Scientist: The target is a bacterial toxin-antitoxin system protein: MQKDFDKWNNLKKIIHNNEKNIFFHEREIWVCSIGLNVGYEQDGKNDEFIRPVIILSKFNNNIFCGVPLTSKEKNFPFYFSFKFKDGISTAIVSQLKTFDKRRLVRKLGMIAEPDFIKLKNRIKEIVNL

The starting binder is a nanobody, numbered sequentially along its chain: QVQLVESGGGLVQAGGSLRLSCAASGITVSTNSMAWYRQDPGKQRALVARISTDGSTTYDDSVKGRFTISRDNAKNTVHLQMNSLKPEDTAVYYCNAFDPEYFRHYWGQGTQVTVSS

In silico complex, binder last:
Amino acid sequence: MQKDFDKWNNLKKIIHNNEKNIFFHEREIWVCSIGLNVGYEQDGKNDEFIRPVIILSKFNNNIFCGVPLTSKEKNFPFYFSFKFKDGISTAIVSQLKTFDKRRLVRKLGMIAEPDFIKLKNRIKEIVNL
Amino acid sequence: QVQLVESGGGLVQAGGSLRLSCAASGITVSTNSMAWYRQDPGKQRALVARISTDGSTTYDDSVKGRFTISRDNAKNTVHLQMNSLKPEDTAVYYCNAFDPEYFRHYWGQGTQVTVSS
């Protein structure tokens, strides 16, 4: 499967140079420009290379660890399904990654605290902590 | 509140046909990706057919040429026409709606399809 890395590289330069004055918090779910990545690493969709991401940990006012969502509904070992408003969304916990806040596009909502605790426990399990 | 209600399941002999219907409320079938999944006992739900917001369709290889997904925007319903049914098509069939902005799925309660040989 081909990836248009040059198109992503052009957008990445724009994102890098666009300082954002936004605040983000743990448990929030944001549309995030994650770009195009290598092989089976998670990619963003459409011309903005975006995907929803759960903010797992806020390291400072600029940097966070995020867990991307998937459009697929399967019960794989590294998938975590949770209630998101009146539907079900699924996070790919093995694809957690550190991101700069410049990648954040818009806030979609929050994962409920009980599910967030379960998500953190699941991540501990898959990384052997 | 989103609700998807399936109908049209039942018992049919091999070679026969069934038409499943999914009535949607709380969402619009034209602005969501709509799909049918099926689930065998003890297994995960598997995609059978999908119709995207632009009208494009995708089918599992095992049902291509036999099943047809369609939607009726006026009635806010989605259908699965199942022809040339085989015993291996026996499963619970679920209507699914997918919101591509939130990466969020909605599911119906399911309808049983049983194909006797």
């Amino acid at each position: 499967m081909q990836k248009d890395f040059d198109k992503w590289n052009n957008l990445k330069k724009i994102i890098h140079n666009n300082e954002k004055n936004i605040f983000f918090h743990e448990r929030e779910i944001w549309v995030c420009s994650i770009g195009l990545n290598v092989g089976y690493e998670q990619d963003g969709k459409n011309d903005e290379f975006i995907r929803p991401v759960i903010i797992l940990s806020k390291f400072n006012n600029n940097i966070f660890c995020g867990v991307p969502l998937t459009s697929k509904e399967k019960n794989f070992p590294f998938y975590f399904s949770f209630k998101f408003k009146d539907g079900i969304s699924t996070a790919i916990v093995s694809q957690l990654k550190t991101f700069d806040k410049r990648r954040l596009v818009r806030k979609l909502g929050m994962i409920a605290e009980p599910d967030f605790i379960k998500l953190k426990n699941r991540i501990k399990e898959i990384v052997n902590l | 509140q989103v609700q998807l209600v399936e109908s049209g399941g039942g018992l049919v002999q091999a070679g026969g046909s069934l038409r499943l219907s999914c009535a949607a409320s709380g969402i619009t079938v034209s602005t969501n990706s709509m799909a049918w999944y099926r689930q065998d006992p003890g297994k995960q739900r598997a995609l059978v057919a999908r119709i995207s917001t632009d009208g494009s369709t995708t089918y599992d290889d095992s049902v291509k040429g036999r099943f047809t997904i369609s939607r009726d925007n006026a009635k806010n319903t989605v259908h699965l026409q199942m022809n040339s049914l085989k015993p291996e098509d026996t499963a619970v069939y679920y209507c699914n709606a997918f919101d591509p902005e939130y990466f969020r799925h909605y599911w119906g309660q399911g309808t049983q399809v049983t194909v006797s040989s």

Where do they meet?

Colleague: Mostly where the binder's CDR3 lies against the target's strands and loops around Pro52, Leu69 to Glu73, Phe84 to Ser89, and Leu108. All structures and binding outcomes here are computed, not measured.

Scientist: What verdict would you give F98R/H105R?

Colleague: Very unfavourable; predicted binding falls sharply. The binder's Phe98 rests on target Ser71, while its His105 hydrogen-bonds to that serine's backbone and touches target Glu73. The double mutant has no reliable pose, so neither arginine's contacts can be read.

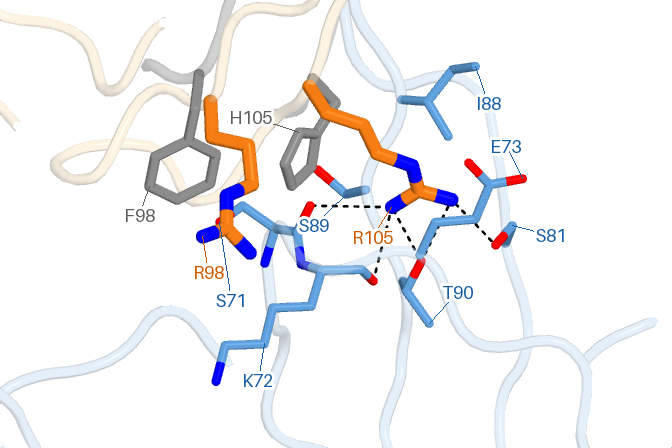
F98R/H105R near target Ser71 and Glu73, with old side chains gray, new ones orange and target residues blue. In every panel, a dashed line is a polar contact in that particular model; a bond that most other predictions lack is treated as absent in the text.

Scientist: How does E101R/F103S change affinity?

Colleague: It probably lowers it greatly, and the placement becomes uncertain. Reversing the binder's Glu101 charge presumably turns a salt bridge with target Arg106 into repulsion. Serine also removes the Phe103 ring, which nestles among target Lys45, Arg51, Pro52, Leu69, Thr70 and Ser71.

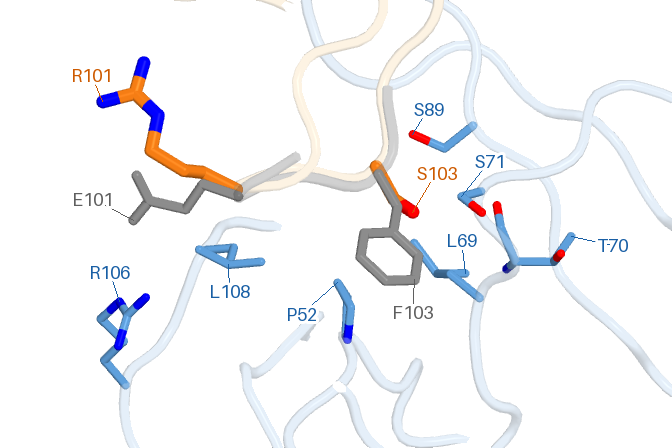
E101R/F103S overlaid on the earlier pose, near target Pro52, Leu69 and Arg106.

Scientist: Suppose Y102D/H105Y goes in. What happens?

Colleague: Predicted binding decreases steeply, with no dependable pose. The binder's Tyr102 covers target Phe84 and Leu108, greasy neighbours that should suit aspartate poorly. Tyrosine at 105 may also be unable to copy histidine's hydrogen bond.

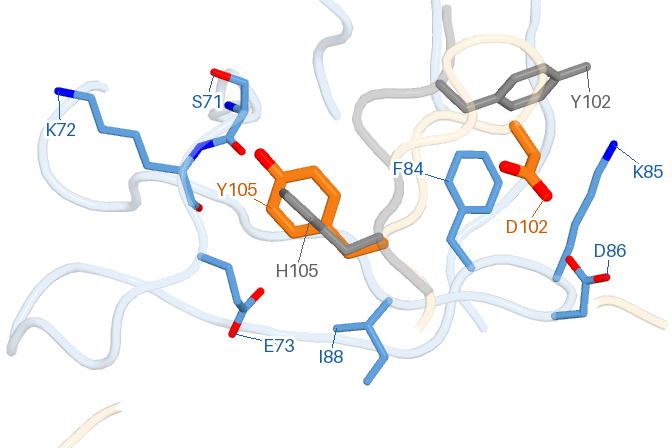
Y102D/H105Y overlaid on the earlier pose, near target Ser71, Glu73 and Phe84.

Scientist: True or false: Y102L/F103T makes a weaker binder.

Colleague: True, it is predicted to be weaker. Both aromatic rings go, and the pose is uncertain. Leucine stays hydrophobic, but threonine is probably too short to fill the target's pocket around Pro52 and Leu69.

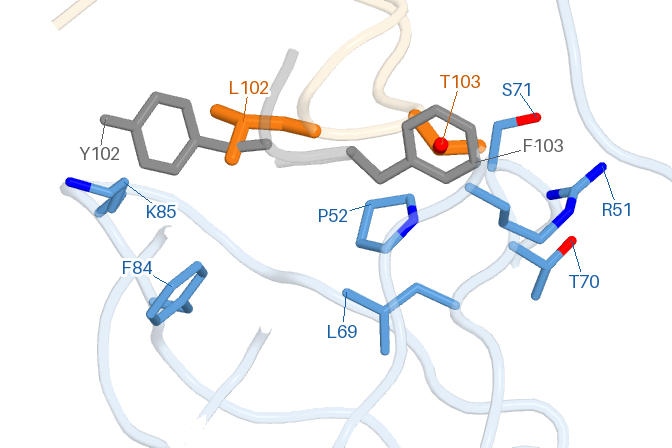
Y102L/F103T near target Pro52, Leu69 and Phe84.

Scientist: Your verdict on F98K/F103H?

Colleague: Strongly unfavourable; modelled binding goes down and no clear pose emerges. Lysine puts a charge where a ring meets target Ser71. Histidine keeps a ring at 103, though perhaps one too small and polar for the pocket.

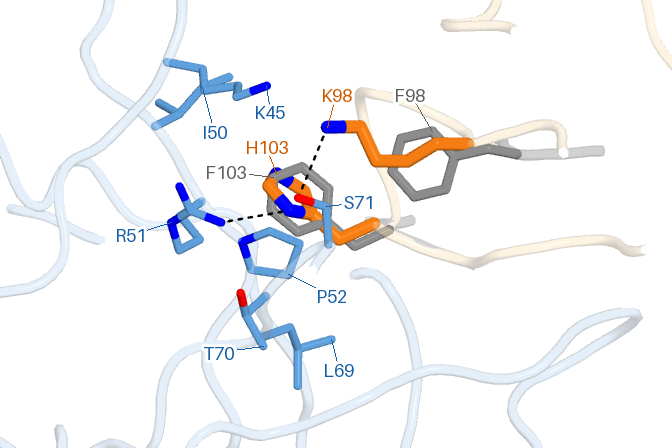
F98K/F103H near target Arg51, Pro52 and Ser71.

Scientist: What does F103Y/R104Y do to affinity?

Colleague: It probably cuts it heavily. The binder's Arg104 lies on target Phe84 and Gly87, near the like-charged Lys85. Removing that charge sounds helpful, but a bulky ring there, or the added hydroxyl at 103, may not fit. Without a trustworthy pose, that remains a guess.

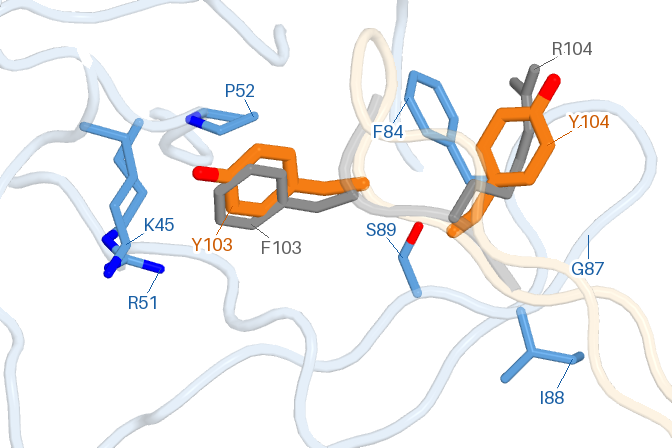
F103Y/R104Y near target Pro52, Phe84 and Gly87.

Scientist: And if we introduce F98L/R104K?

Colleague: Predicted binding decreases, and the placement is unresolved. Leucine gives up the flat ring against target Ser71, while lysine keeps a positive charge near target Lys85. Either could be responsible.

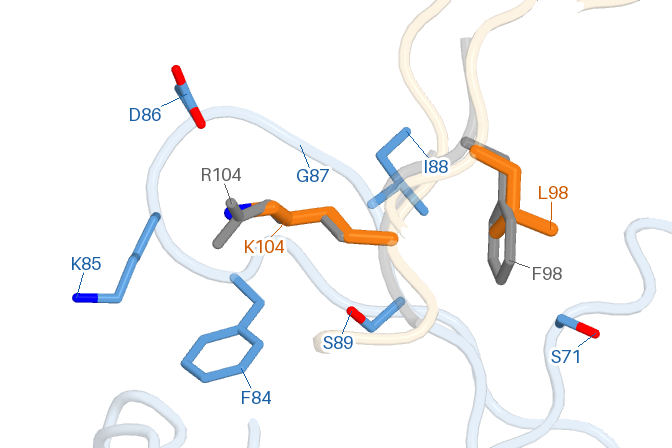
F98L/R104K near target Ser71, Phe84 and Lys85.

Scientist: True or false: F103L/Y106F weakens binding.

Colleague: True, by prediction. The binder's Tyr106 lies on target Asp86 and Gly87 and hydrogen-bonds to the aspartate; phenylalanine lacks the hydroxyl for that. Leucine may underfill the pocket at 103, though no firm pose confirms it.

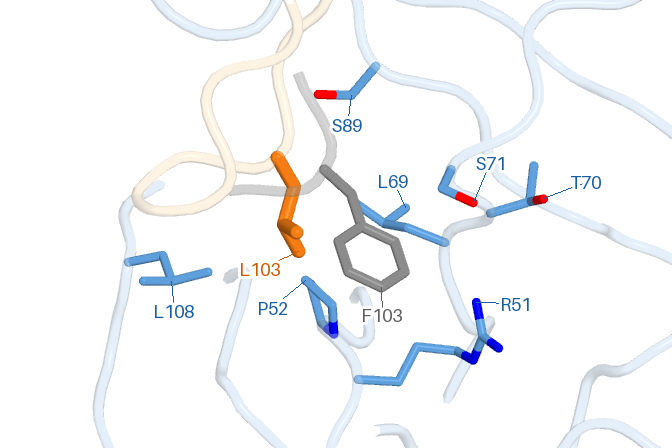
F103L from F103L/Y106F, overlaid on the earlier pose near target Pro52 and Leu69.

Scientist: How would you judge F103L/Y106G?

Colleague: Very unfavourable; computed binding plunges, again without a settled pose. This differs from the previous step only at 106, so the larger loss suggests that the ring against target Asp86 and Gly87 matters, or that glycine loosens the binder's loop.

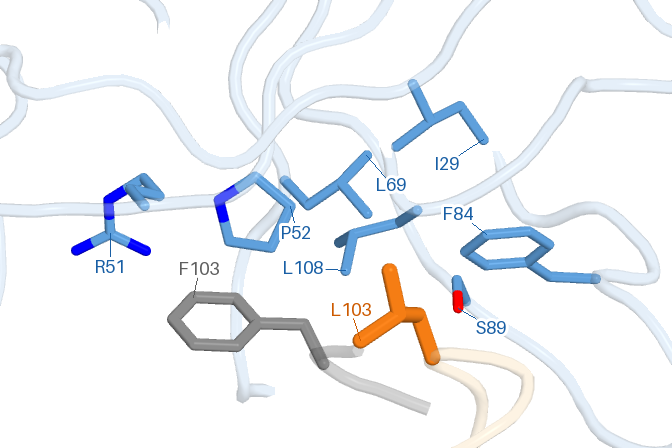
F103L from F103L/Y106G, overlaid on the earlier pose near target Pro52 and Leu69.

Scientist: How does Y102W/H105L affect affinity?

Colleague: It probably lowers it a great deal. Leucine's side chain cannot hydrogen-bond to target Ser71, and tryptophan may crowd target Leu108. The pose is too uncertain to tell.

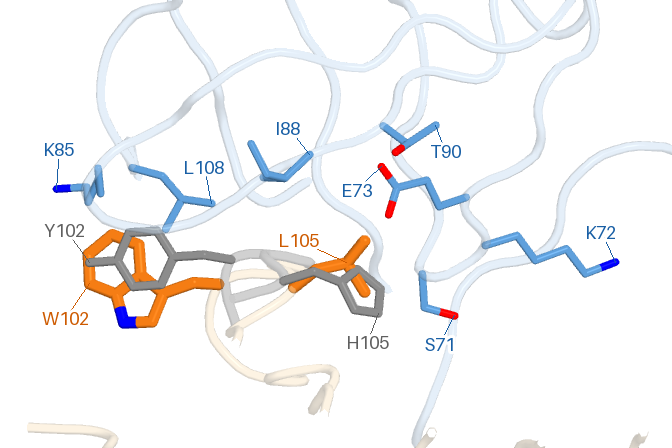
Y102W/H105L near target Ser71, Glu73 and Leu108.

Scientist: What happens with T31S/H105R?

Colleague: Predicted binding increases, and this becomes the running best. The binder's Arg105 keeps histidine's hydrogen bonds to the backbones of target Ser71 and Ile88, and adds a salt bridge to Glu73. Position 31, in CDR1, makes no steady contact either way. Arginine is thus the likelier contributor, although it isn't isolated, and F98R looks like the problem in the first step.

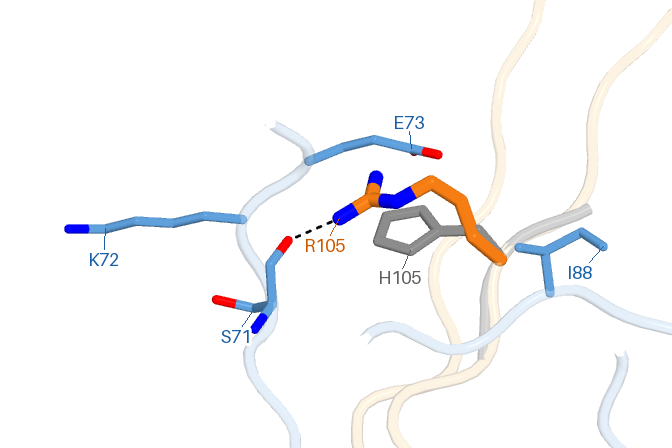
H105R near target Ser71, Glu73 and Ile88.

Scientist: True or false: adding E101P/R104K weakens that design.

Colleague: True, it is predicted to be much weaker, with no convincing pose. Proline cannot form the salt bridge to target Arg106 and may distort CDR3, while lysine retains the charge beside target Lys85.

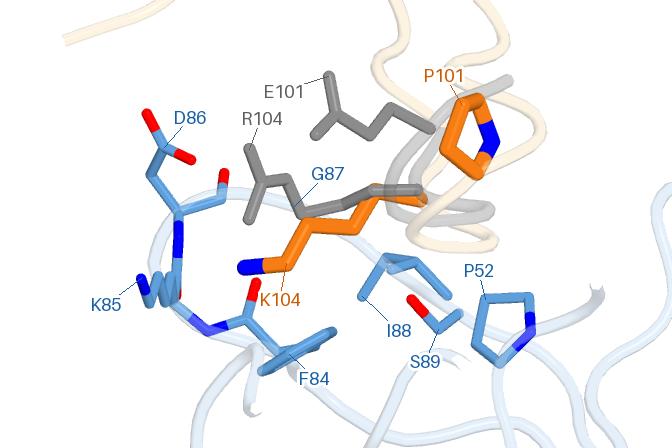
E101P/R104K overlaid on the earlier pose, near target Phe84 and Lys85.

Scientist: What's the verdict on Y102F/R104S?

Colleague: Highly favourable; predicted binding rises greatly, and both mutations join the running best. The binder's Phe102 still covers target Phe84 and Leu108 and now touches Lys85. Ser104 only grazes the target, but the like-charge pairing with Lys85 is gone, and the binder's Tyr106 gains a hydrogen bond to that lysine's backbone. Shedding bulk and charge may let the loop settle, though the two mutations can't be separated.

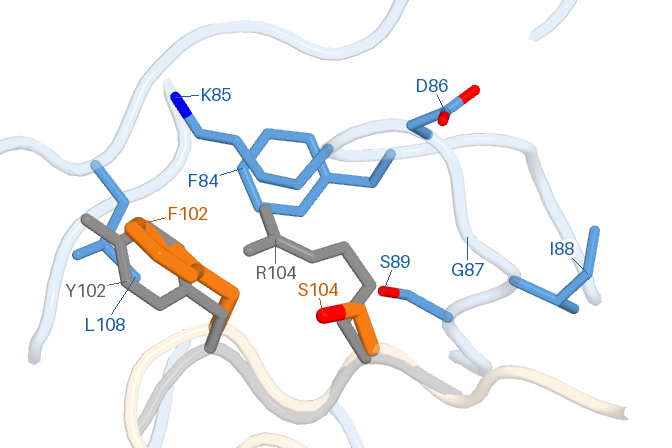
Y102F/R104S near target Phe84, Lys85 and Leu108.

Scientist: How does F103P/R105S shift affinity?

Colleague: Probably far downward, leaving the placement doubtful. Proline removes the pocket-filling ring and may disturb the backbone hydrogen bond from 103 to target Ser89. Serine cannot replace the salt bridge to target Glu73.

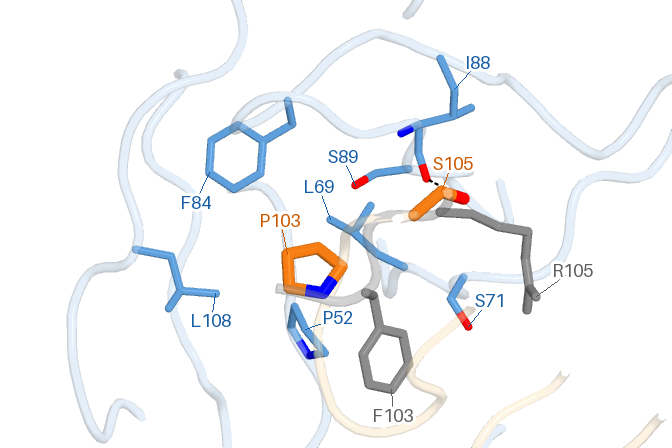
F103P/R105S near target Pro52, Ser71 and Ser89.

Scientist: Suppose we try F103G/R105H. What then?

Colleague: Predicted binding decreases drastically, with no secure pose. Histidine gives up the salt bridge to target Glu73, but the starting design accommodates it, so emptying the pocket with glycine is probably the greater cost.

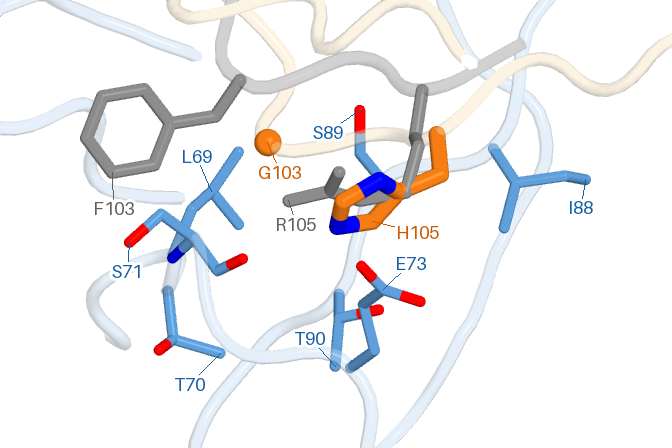
F103G/R105H overlaid on the earlier pose, near target Leu69 and Glu73.

Scientist: True or false: F102Y/R105Q gives a weaker binder.

Colleague: True, far weaker in the prediction. The binder's Tyr102 touches the same target residues as phenylalanine. Its Gln105 keeps only the backbone pairing with target Ile88, losing both the Ser71 hydrogen bond and the Glu73 salt bridge. That points to 105 as the likelier cause.

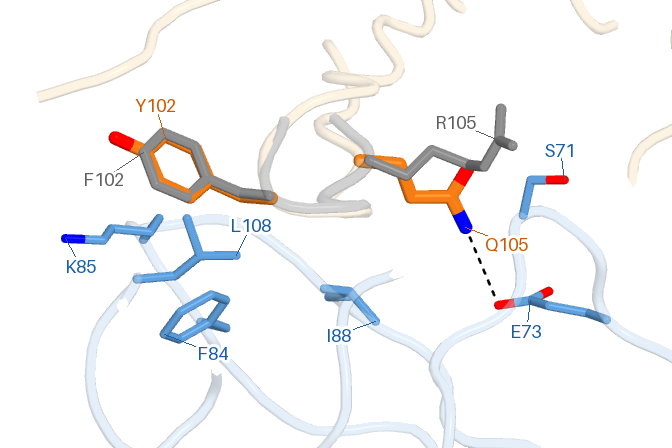
F102Y/R105Q near target Ser71, Glu73 and Phe84.

Scientist: Your verdict on F102W/S104L?

Colleague: Unfavourable; predicted binding goes down. The binder's Leu104 packs against target Phe84, Lys85 and Gly87, but its Trp102 loses Phe84. Its Glu101 also leaves target Leu108, and its Tyr106 loses the bond to the Lys85 backbone. The extra bulk seems to displace neighbouring contacts.

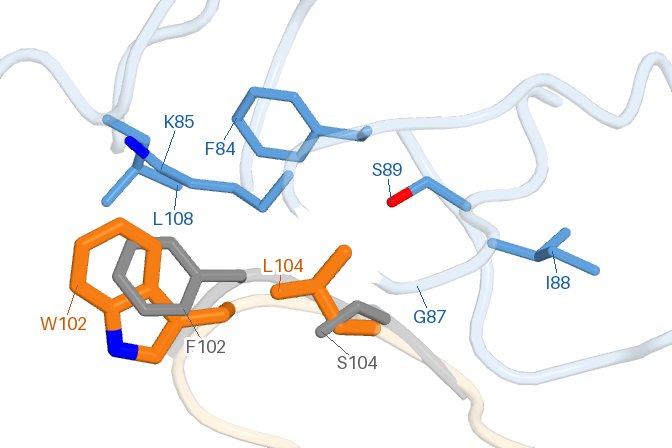
F102W/S104L near target Phe84, Lys85 and Leu108.

Scientist: Which design is best overall?

Colleague: The one carrying T31S/Y102F/R104S/H105R: QVQLVESGGGLVQAGGSLRLSCAASGITVSSNSMAWYRQDPGKQRALVARISTDGSTTYDDSVKGRFTISRDNAKNTVHLQMNSLKPEDTAVYYCNAFDPEFFSRYWGQGTQVTVSS

It is predicted to bind far better than the start, with moderate confidence in the interface. Its framework contributes too: Tyr37 hydrogen-bonds to target Glu73, and the Val2 backbone to target Asp86.

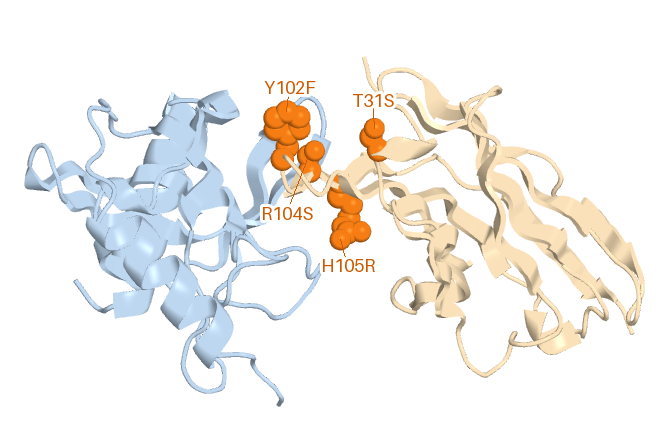
The final complex, target pale blue and binder pale orange, with changed side chains as orange spheres.

Scientist: So what does this target want from a binder?

Colleague: The predictions favor phenylalanine at binder position 103, in the pocket by target Pro52 and Leu69, and arginine at 105, reaching target Glu73 and the Ser71 backbone. They favor phenylalanine at 102 over target Phe84 and Leu108, alongside a small, neutral residue at 104. They also favor keeping the binder's Phe98 against target Ser71, its Glu101 opposite target Arg106, and its Tyr106 along the target's Lys85 to Gly87 loop.

They disfavor replacing Phe103, putting positive charge at 98 or 101, and placing bulk or positive charge at 104. Since mutations come in pairs throughout, each single-position preference remains an inference.